# Minibinder design against an ESX-1 secretion-associated protein

The binder covered a largely hydrophobic surface of an ESX-1 secretion-associated protein from Mycobacteriales, made up of a strand, a helical face and the more polar stretch between them.

Target sequence: MTSPKDQTPQQQDRYEIFNRNRTIGVSTVPGGAVNGVFLHESVRQMNERNLTREILSVASVASMRGRLGVRERMEAAAAANGTTVPASAFEVLPDAPTAEQYEQYKRETLRY

Starting binder, 66 residues: MRKLKFKSPEEFERFFRRLVEVFSEEVLKQILRSLGVDDPDEVLAKGLAALKNGNFEEFIKEFFED

This is the structural model for those sequences.
């Protein structure tokens, strides 16, 4: 088992989200596709329903983080050009949350 | 060969069906390996076939029951 993912890479190649006791982790790319799952061996002792719920909850938060990542990239590109992204651009993108929407969802879903 | 313990074929079917809808085959293999499955490629292929054919009881006997 490798260590839980650190915050690297800071170039936002992927995003890693863990449950509270860090036994389940999911990583996603910008846009929200899952590219990895980490399960500590202790999860083998969980009942099937709880294991399924936990995996899917962590994956859902990680996917939303990846969609926030697309918004972050658009905002960074606009700022580099001295402009801003119109709010309407995000209304036509599928499910591109704000950072505030993401943090609220994370708190509600993972119940830290 | 390491076998997962589920109380019934229905529990495994619910687990597998829910995860198959969310994760790619490569990620599903990672999950199966983490759960102690020795041959994730074979188990994934047969599990997907069992979902299509609805015959999880035979699949469970081969890989998961004991």
């Amino acid at each position: 088992m490798t260590s839980p993912k650190d915050q690297t890479p800071q170039q936002q190649d992927r995003y890693e989200i863990f449950n509270r006791n860090r036994t389940i982790g999911v990583s996603t790319v910008p846009g929200g596709a899952v590219n990895g799952v980490f399960l500590h061996e202790s999860v083998r002792q969980m009942n099937e329903r709880n294991l399924t719920r936990e995996i899917l909850s962590v994956a859902s938060v990680a996917s939303m983080r990846g969609r926030l990542g697309v918004r972050e990239r658009m905002e960074a590109a606009a700022a580099a050009n001295g402009t801003t992204v119109p709010a309407s651009a995000f209304e036509v993108l599928p499910d591109a949350p704000t950072a505030e929407q993401y943090e609220q969802y994370k708190r509600e879903t993972l119940r830290y | 060969m390491r076998k997962l313990k589920f109380k019934s074929p229905e529990e495994f079917e619910r687990f597998f069906r829910r995860l198959v809808e969310v994760f790619s085959e490569e990620v599903l293999k990672q999950i199966l390996r983490s759960l102690g499955v020795d041959d994730p490629d074979e188990v994934l292929a047969k599990g997907l076939a069992a979902l299509k054919n609805g015959n999880f009881e035979e699949f469970i006997k081969e890989f998961f029951e004991d």

The binder's first helix lay along target Glu48, Leu51, Thr52, Ile55 and Leu56, while its second met the target strand at Val37 and Leu39. Every structure and binding outcome here was computed from a model of the interface, and none was measured.

## 1. I31F

Binder Ile31, in the second helix, rested against target Val37. Predicted affinity after I31F stood far below that of the starting design, which remained the running best. The variant could not be placed reliably, perhaps because a ring was too bulky beside the strand.

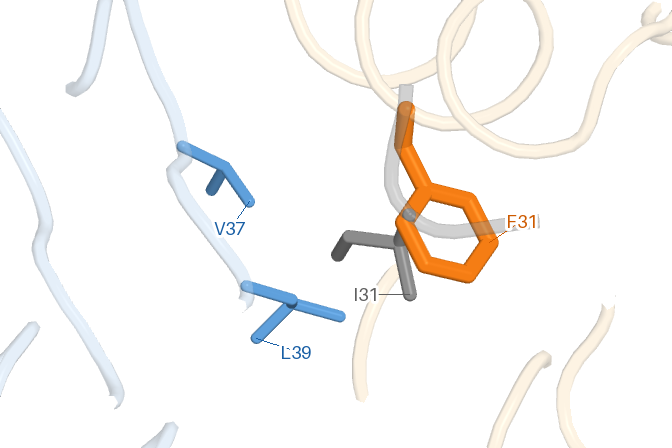
I31F near target Val37 and Leu39, with the old side chain gray, the new one orange and target residues blue. Dashes in these pictures mark polar contacts in a single prediction; the text counts only contacts that most of the models share.

## 2. K3E+G47A

Neither binder Lys3, in the opening loop, nor Gly47, in the third helix, touched the target consistently. As a result of K3E+G47A, predicted affinity increased, and both mutations were kept. Neither new residue made a lasting contact, but binder Lys5 now met target Arg44, and binder Glu11 no longer held its charge close to target Glu48. Eased repulsion or a helix steadied by alanine may have helped, though the two mutations' effects could not be separated.

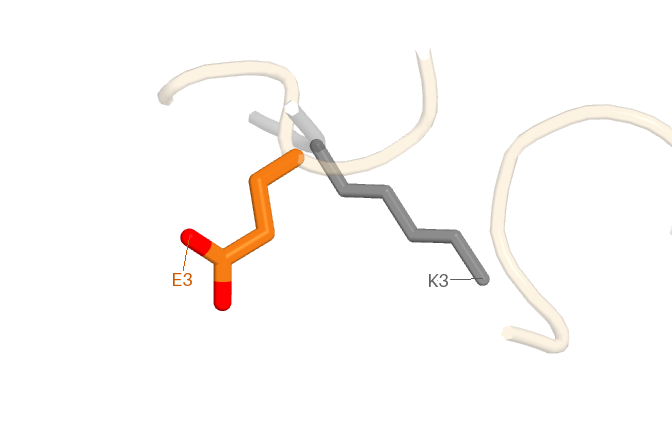
K3E, with no target residue close enough to draw.

## 3. I31Y

Tyrosine replaced binder Ile31, the neighbor of target Val37. I31Y left predicted affinity greatly diminished versus the running best and was dropped. No dependable binding mode emerged. Both aromatic replacements had now fared alike, suggesting a site suited to a compact aliphatic side chain.

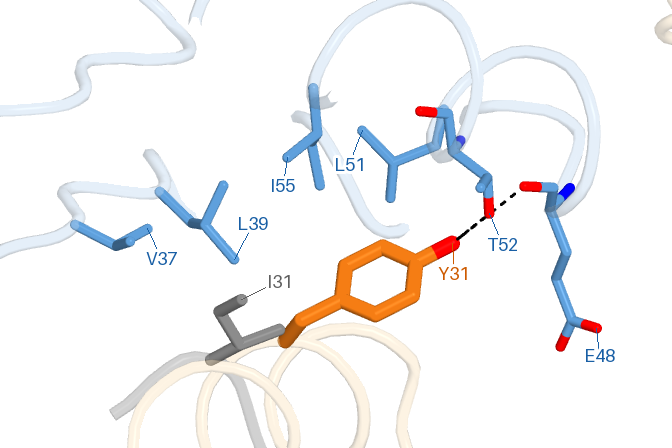
I31Y among target Val37, Leu39, Leu51 and Ile55.

## 4. E11A+S34G

Binder Glu11, in the first helix, lay against target Glu48. Binder Ser34, in the second, touched target Leu39 and made a backbone hydrogen bond to Arg44. With E11A+S34G, modelled binding improved, giving a new running best.

Ala11 still touched Glu48, and Gly34 kept the hydrogen bond while losing the Leu39 contact. Removing an acid beside another acid may have helped, as may trimming a side chain beside the strand, but neither mutation was tested alone.

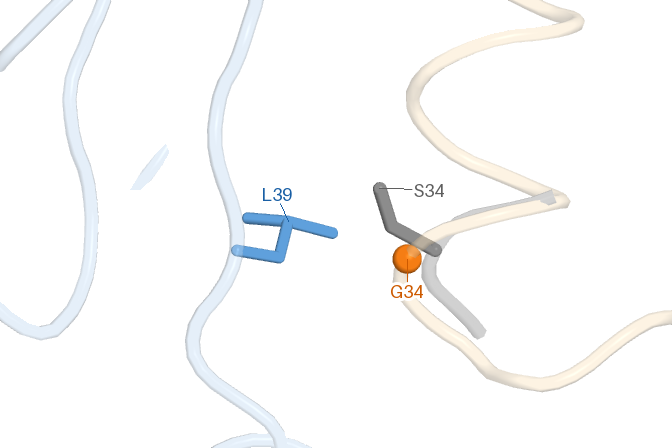
S34G beside target Leu39.

## 5. D39E

Binder Asp39 sat in a loop with no persistent target contact. Predicted affinity after D39E stood about level with that of the running best, which kept aspartate. Glutamate found no partner either, so lengthening the acid probably mattered little.

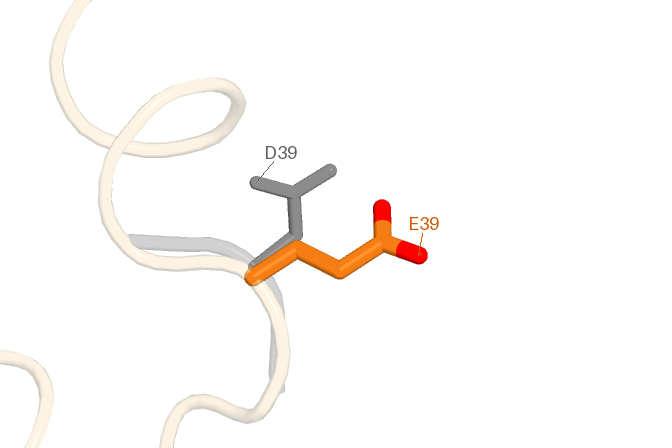
D39E, with no target residue within drawing range.

## 6. L19F+Q30F

Binder Leu19, in the first helix, touched target Ile55 and Leu56, while binder Gln30, in the second, hydrogen-bonded to the backbone of target Val37. As a result of L19F+Q30F, predicted affinity decreased sharply, and the pair was discarded. The modelled complex was too uncertain to interpret. A phenylalanine side chain cannot make glutamine's hydrogen bond, and a ring at position 19 may have crowded the target helix. Either could account for the loss.

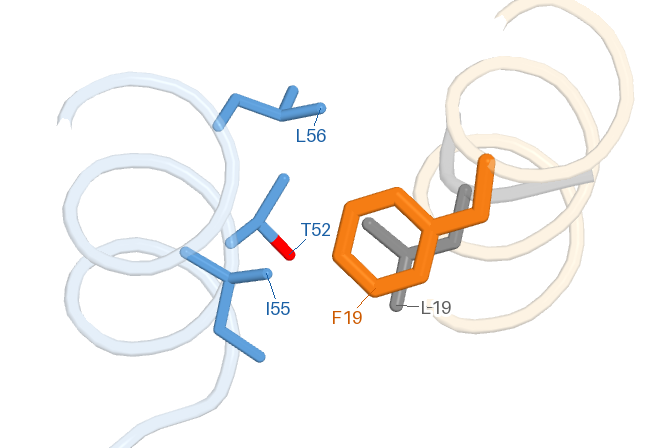
L19F near target Thr52, Ile55 and Leu56.

## 7. L35F

Binder Leu35, at the end of the second helix, touched target Leu39 and made a backbone hydrogen bond to Arg44. L35F left computed affinity much diminished versus the running best, so leucine stayed. Phe35 reached target Leu39, Arg44 and Leu51, but the hydrogen bond disappeared. The ring may have won its wider contact by pushing the backbone out of place.

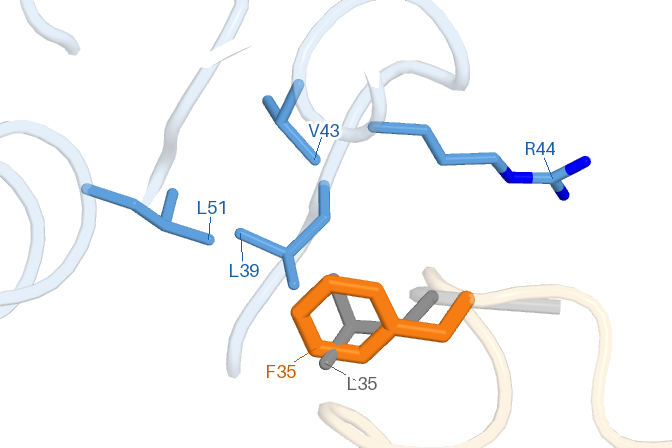
L35F among target Leu39, Val43, Arg44 and Leu51.

## 8. R18S+G34I

Binder Arg18, in the first helix, lay across target Thr52 and Leu56, and the backbone of binder Gly34 bonded to target Arg44. With R18S+G34I, predicted binding deteriorated severely, and neither mutation was kept. The binder's placement became uncertain. Serine may have been too short to cover the helix, or branched isoleucine too large beside the strand.

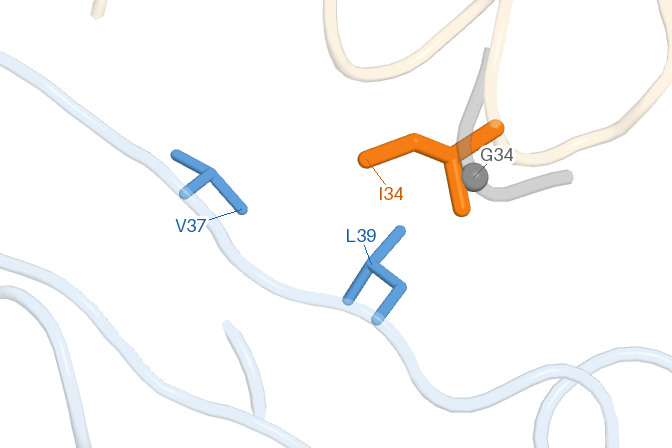
G34I near target Val37 and Leu39.

## 9. K5P

Binder Lys5, in the opening loop, only grazed target Arg44, Gln45 and Met46. Predicted affinity after K5P stood above that of the running best, and proline was carried forward. Pro5 merely brushed Arg44, but neighboring binder Phe6 gained contacts with target Asn47 and Leu51. Proline restricts the backbone, so it plausibly held the loop in a shape that seated this ring better.

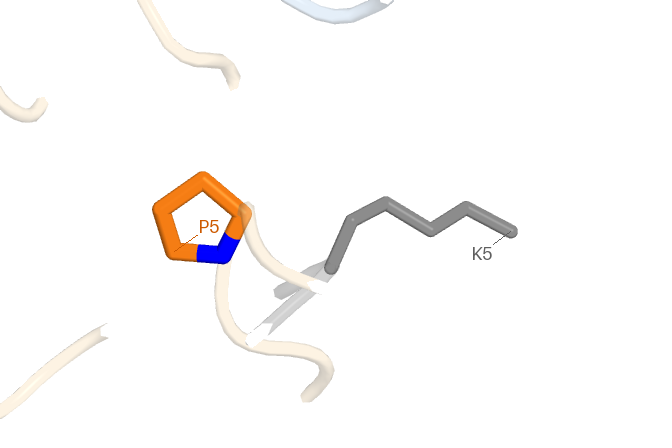
K5P, with the old binder laid onto the new pose and no target residue near enough to draw.

## 10. R14Q+F15K

In the binder's first helix, Arg14 formed a salt bridge with target Glu48 and lay near the like charge of target Arg49. Binder Phe15 covered target Glu48, Leu51 and Ile55. As a result of R14Q+F15K, predicted affinity fell steeply, and the pair was dropped. No trustworthy pose was found. Placing lysine's charge on a hydrophobic patch was a likely cost, as was losing the salt bridge.

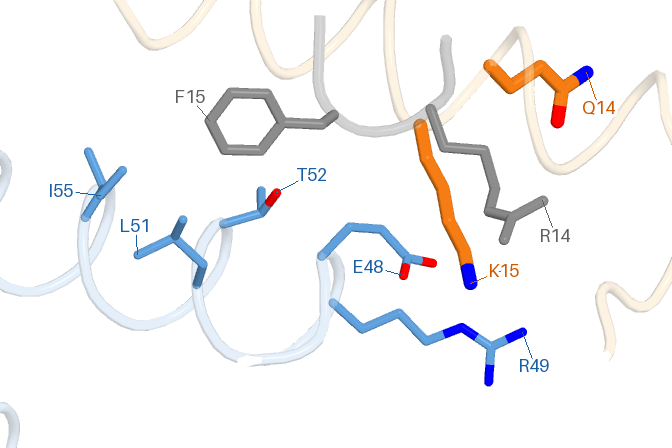
R14Q+F15K laid onto the earlier design's pose, near target Glu48, Arg49, Leu51, Thr52 and Ile55.

## 11. F23V

Binder Phe23, in the loop between the first two helices, spanned target Val34, Ile55, Leu56 and Ala59. V­aline's substitution left predicted affinity diminished versus the running best, and F23V was not kept. Val23 reached only Val34, apparently being too short to bridge across to the target helix.

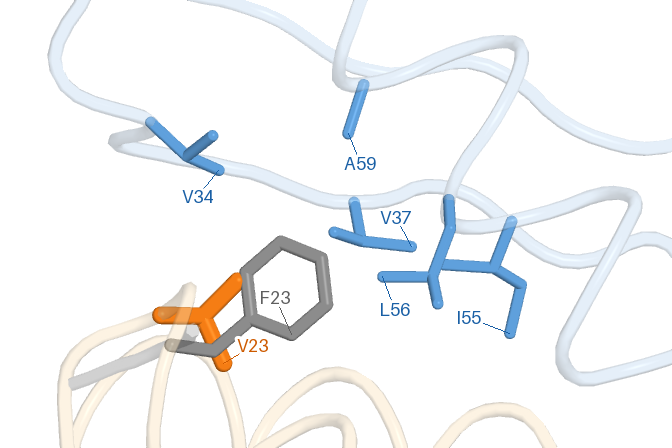
F23V facing target Val34, Val37, Ile55, Leu56 and Ala59.

## 12. G36W

Binder Gly36, just past the second helix, made glancing contact with target Arg44. With G36W, modelled binding held about steady, and the running best was unchanged. Trp36 lay against target Glu41 and Arg44, but binder Gly34 lost its hydrogen bond to Arg44. The gain and loss may have cancelled.

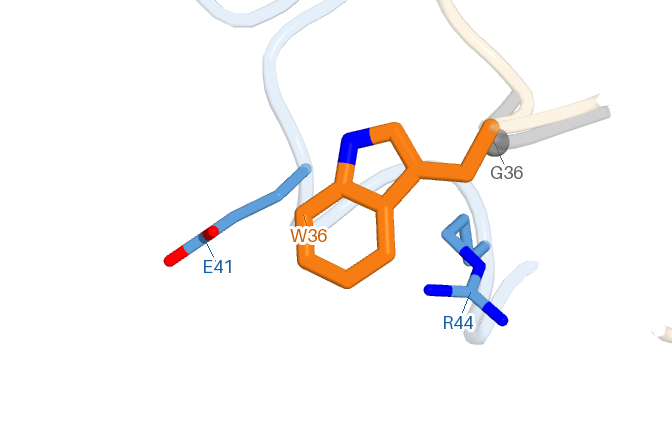
G36W beside target Glu41 and Arg44.

## 13. D38E

Binder Asp38, a loop residue, had no regular partner on the target. Predicted affinity after D38E stood above that of the running best, and the mutation was kept. Glu38 had no regular partner either, so the contacts did not explain the gain.

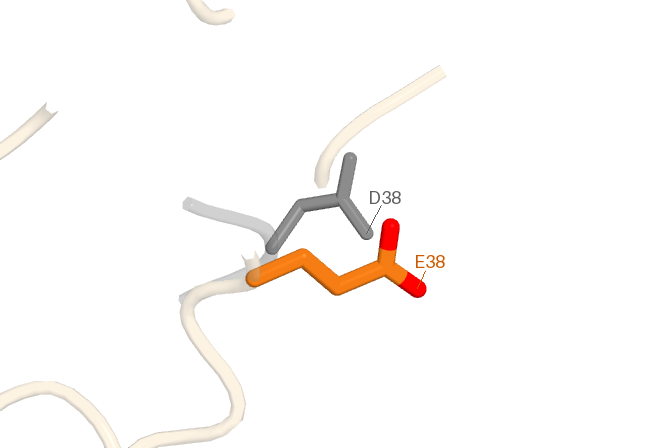
D38E, with no target residue close enough to show.

## 14. F23W

Tryptophan replaced binder Phe23 against target Val34, Ile55, Leu56 and Ala59. As a result of F23W, predicted affinity decreased greatly, so phenylalanine stayed. Trp23 touched the same residues, but binder Val22 lost contact with target Leu56. The larger ring may have levered its neighbor away.

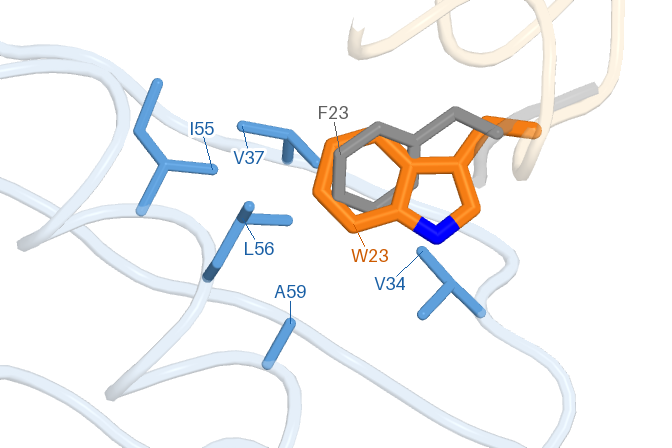
F23W among target Val34, Val37, Ile55, Leu56 and Ala59.

## 15. R14M+L35V

Binder Arg14 paired with target Glu48, and binder Leu35 rested on target Leu39. R14M+L35V left computed affinity diminished versus the running best and was set aside.

Met14 made no lasting contact, and Val35 only skimmed target Leu39, Arg44 and Leu51. Binder Phe15 lost target Glu48 and Thr52, although binder Leu19 gained target Ile55. The missing salt bridge and looser packing could both have contributed.

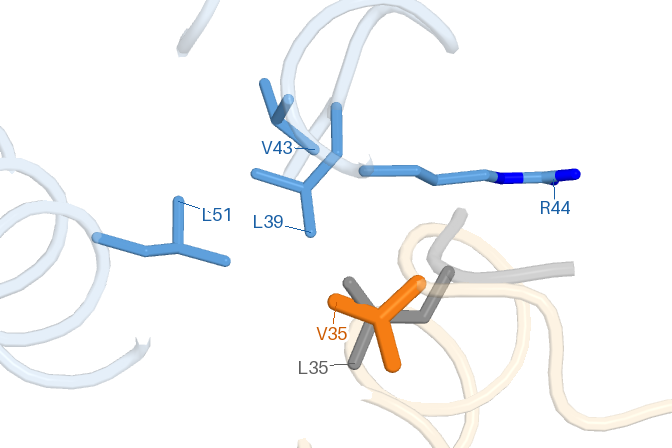
L35V near target Leu39, Val43, Arg44 and Leu51.

## 16. F6W+R14T

Binder Phe6 sat against target Asn47, Glu48 and Leu51, and binder Arg14 supplied the salt bridge to Glu48. With F6W+R14T, predicted binding deteriorated, and the running best stood.

Trp6 kept those contacts and added a hydrogen bond to the backbone of target Met46. Thr14 had no steady partner, and binder Phe15 again lost Glu48. Removing arginine may have outweighed the new bond, but tryptophan's own effect remained unknown.

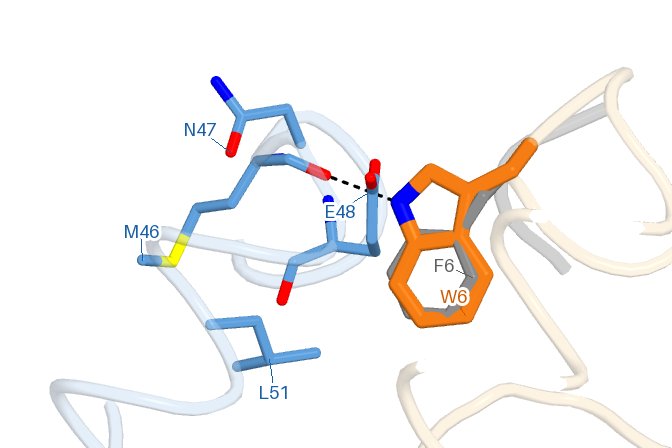
F6W beside target Met46, Asn47, Glu48 and Leu51.

## 17. F6I+G34A

Binder Phe6 covered target Asn47, Glu48 and Leu51, while binder Gly34 hydrogen-bonded to target Arg44. Predicted affinity after F6I+G34A stood far below that of the running best, and both mutations were dropped.

Ile6 retained only Glu48, which binder Phe15 no longer touched. Ala34 kept the hydrogen bond and added contact with target Leu39. Lost aromatic packing seemed a likely cause, though crowding by the new methyl group could not be excluded.

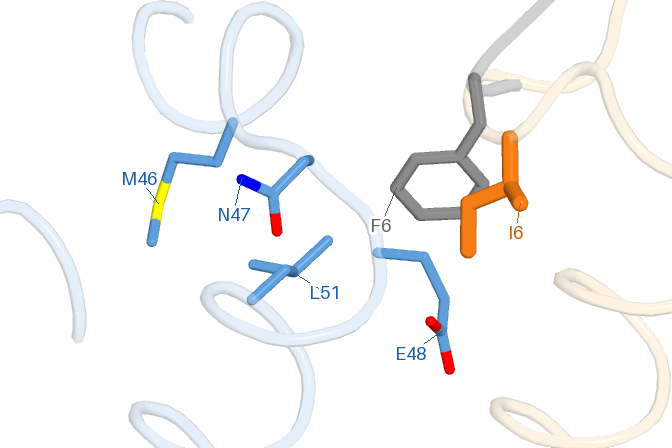
F6I near target Met46, Asn47, Glu48 and Leu51.

## 18. F23Y

This mutation added a hydroxyl to binder Phe23, which contacted target Val34, Ile55, Leu56 and Ala59. As a result of F23Y, predicted affinity decreased sharply, and it was not kept. Tyr23 lost Ala59, and binder Val22 lost Leu56. The hydroxyl probably fitted poorly in this snug, nonpolar site.

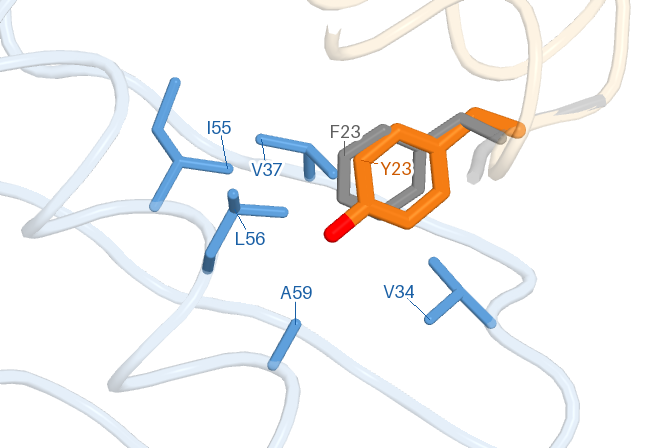
F23Y against target Val34, Val37, Ile55, Leu56 and Ala59.

## What this target wants from a binder

Design 13 was the overall best. It carried K3E+K5P+E11A+S34G+D38E+G47A, had a confidently modelled interface and was predicted to bind far better than the start.

Final sequence: MRELPFKSPEAFERFFRRLVEVFSEEVLKQILRGLGVEDPDEVLAKALAALKNGNFEEFIKEFFED

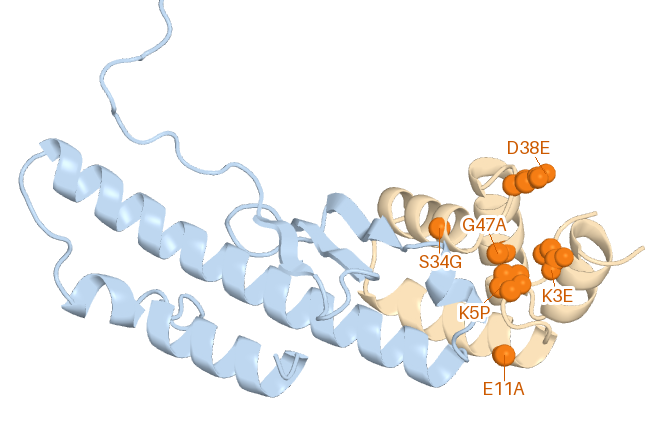
The final complex, with the target pale blue, the binder pale orange and side chains that differ from the start as orange spheres.

The predictions favored preserving the hydrophobic center of the interface and adjusting its surroundings. Single mutations gave the clearest evidence. Binder Phe23, bridging target Val34 and the helix at Ile55, Leu56 and Ala59, was preferred to smaller, larger and more polar replacements. Along the target strand, binder Ile31 and Leu35 were preferred to aromatic rings.

Paired mutations gave less direct support for binder Phe6 and Phe15 over target Leu51, binder Arg14 opposite target Glu48, binder Arg18 and Leu19 on target Leu56, and binder Gln30 bonding to the strand backbone. Small residues at binder positions 11 and 34 were favored together, as were Glu3 and Ala47. Binder Pro5 and Glu38 each helped despite little or no target contact.

The predictions argued against adding bulk beside the strand, putting charge on the hydrophobic face or giving up the salt bridge. Extra contacts brought no predicted benefit when they came at the cost of a backbone hydrogen bond to target Arg44.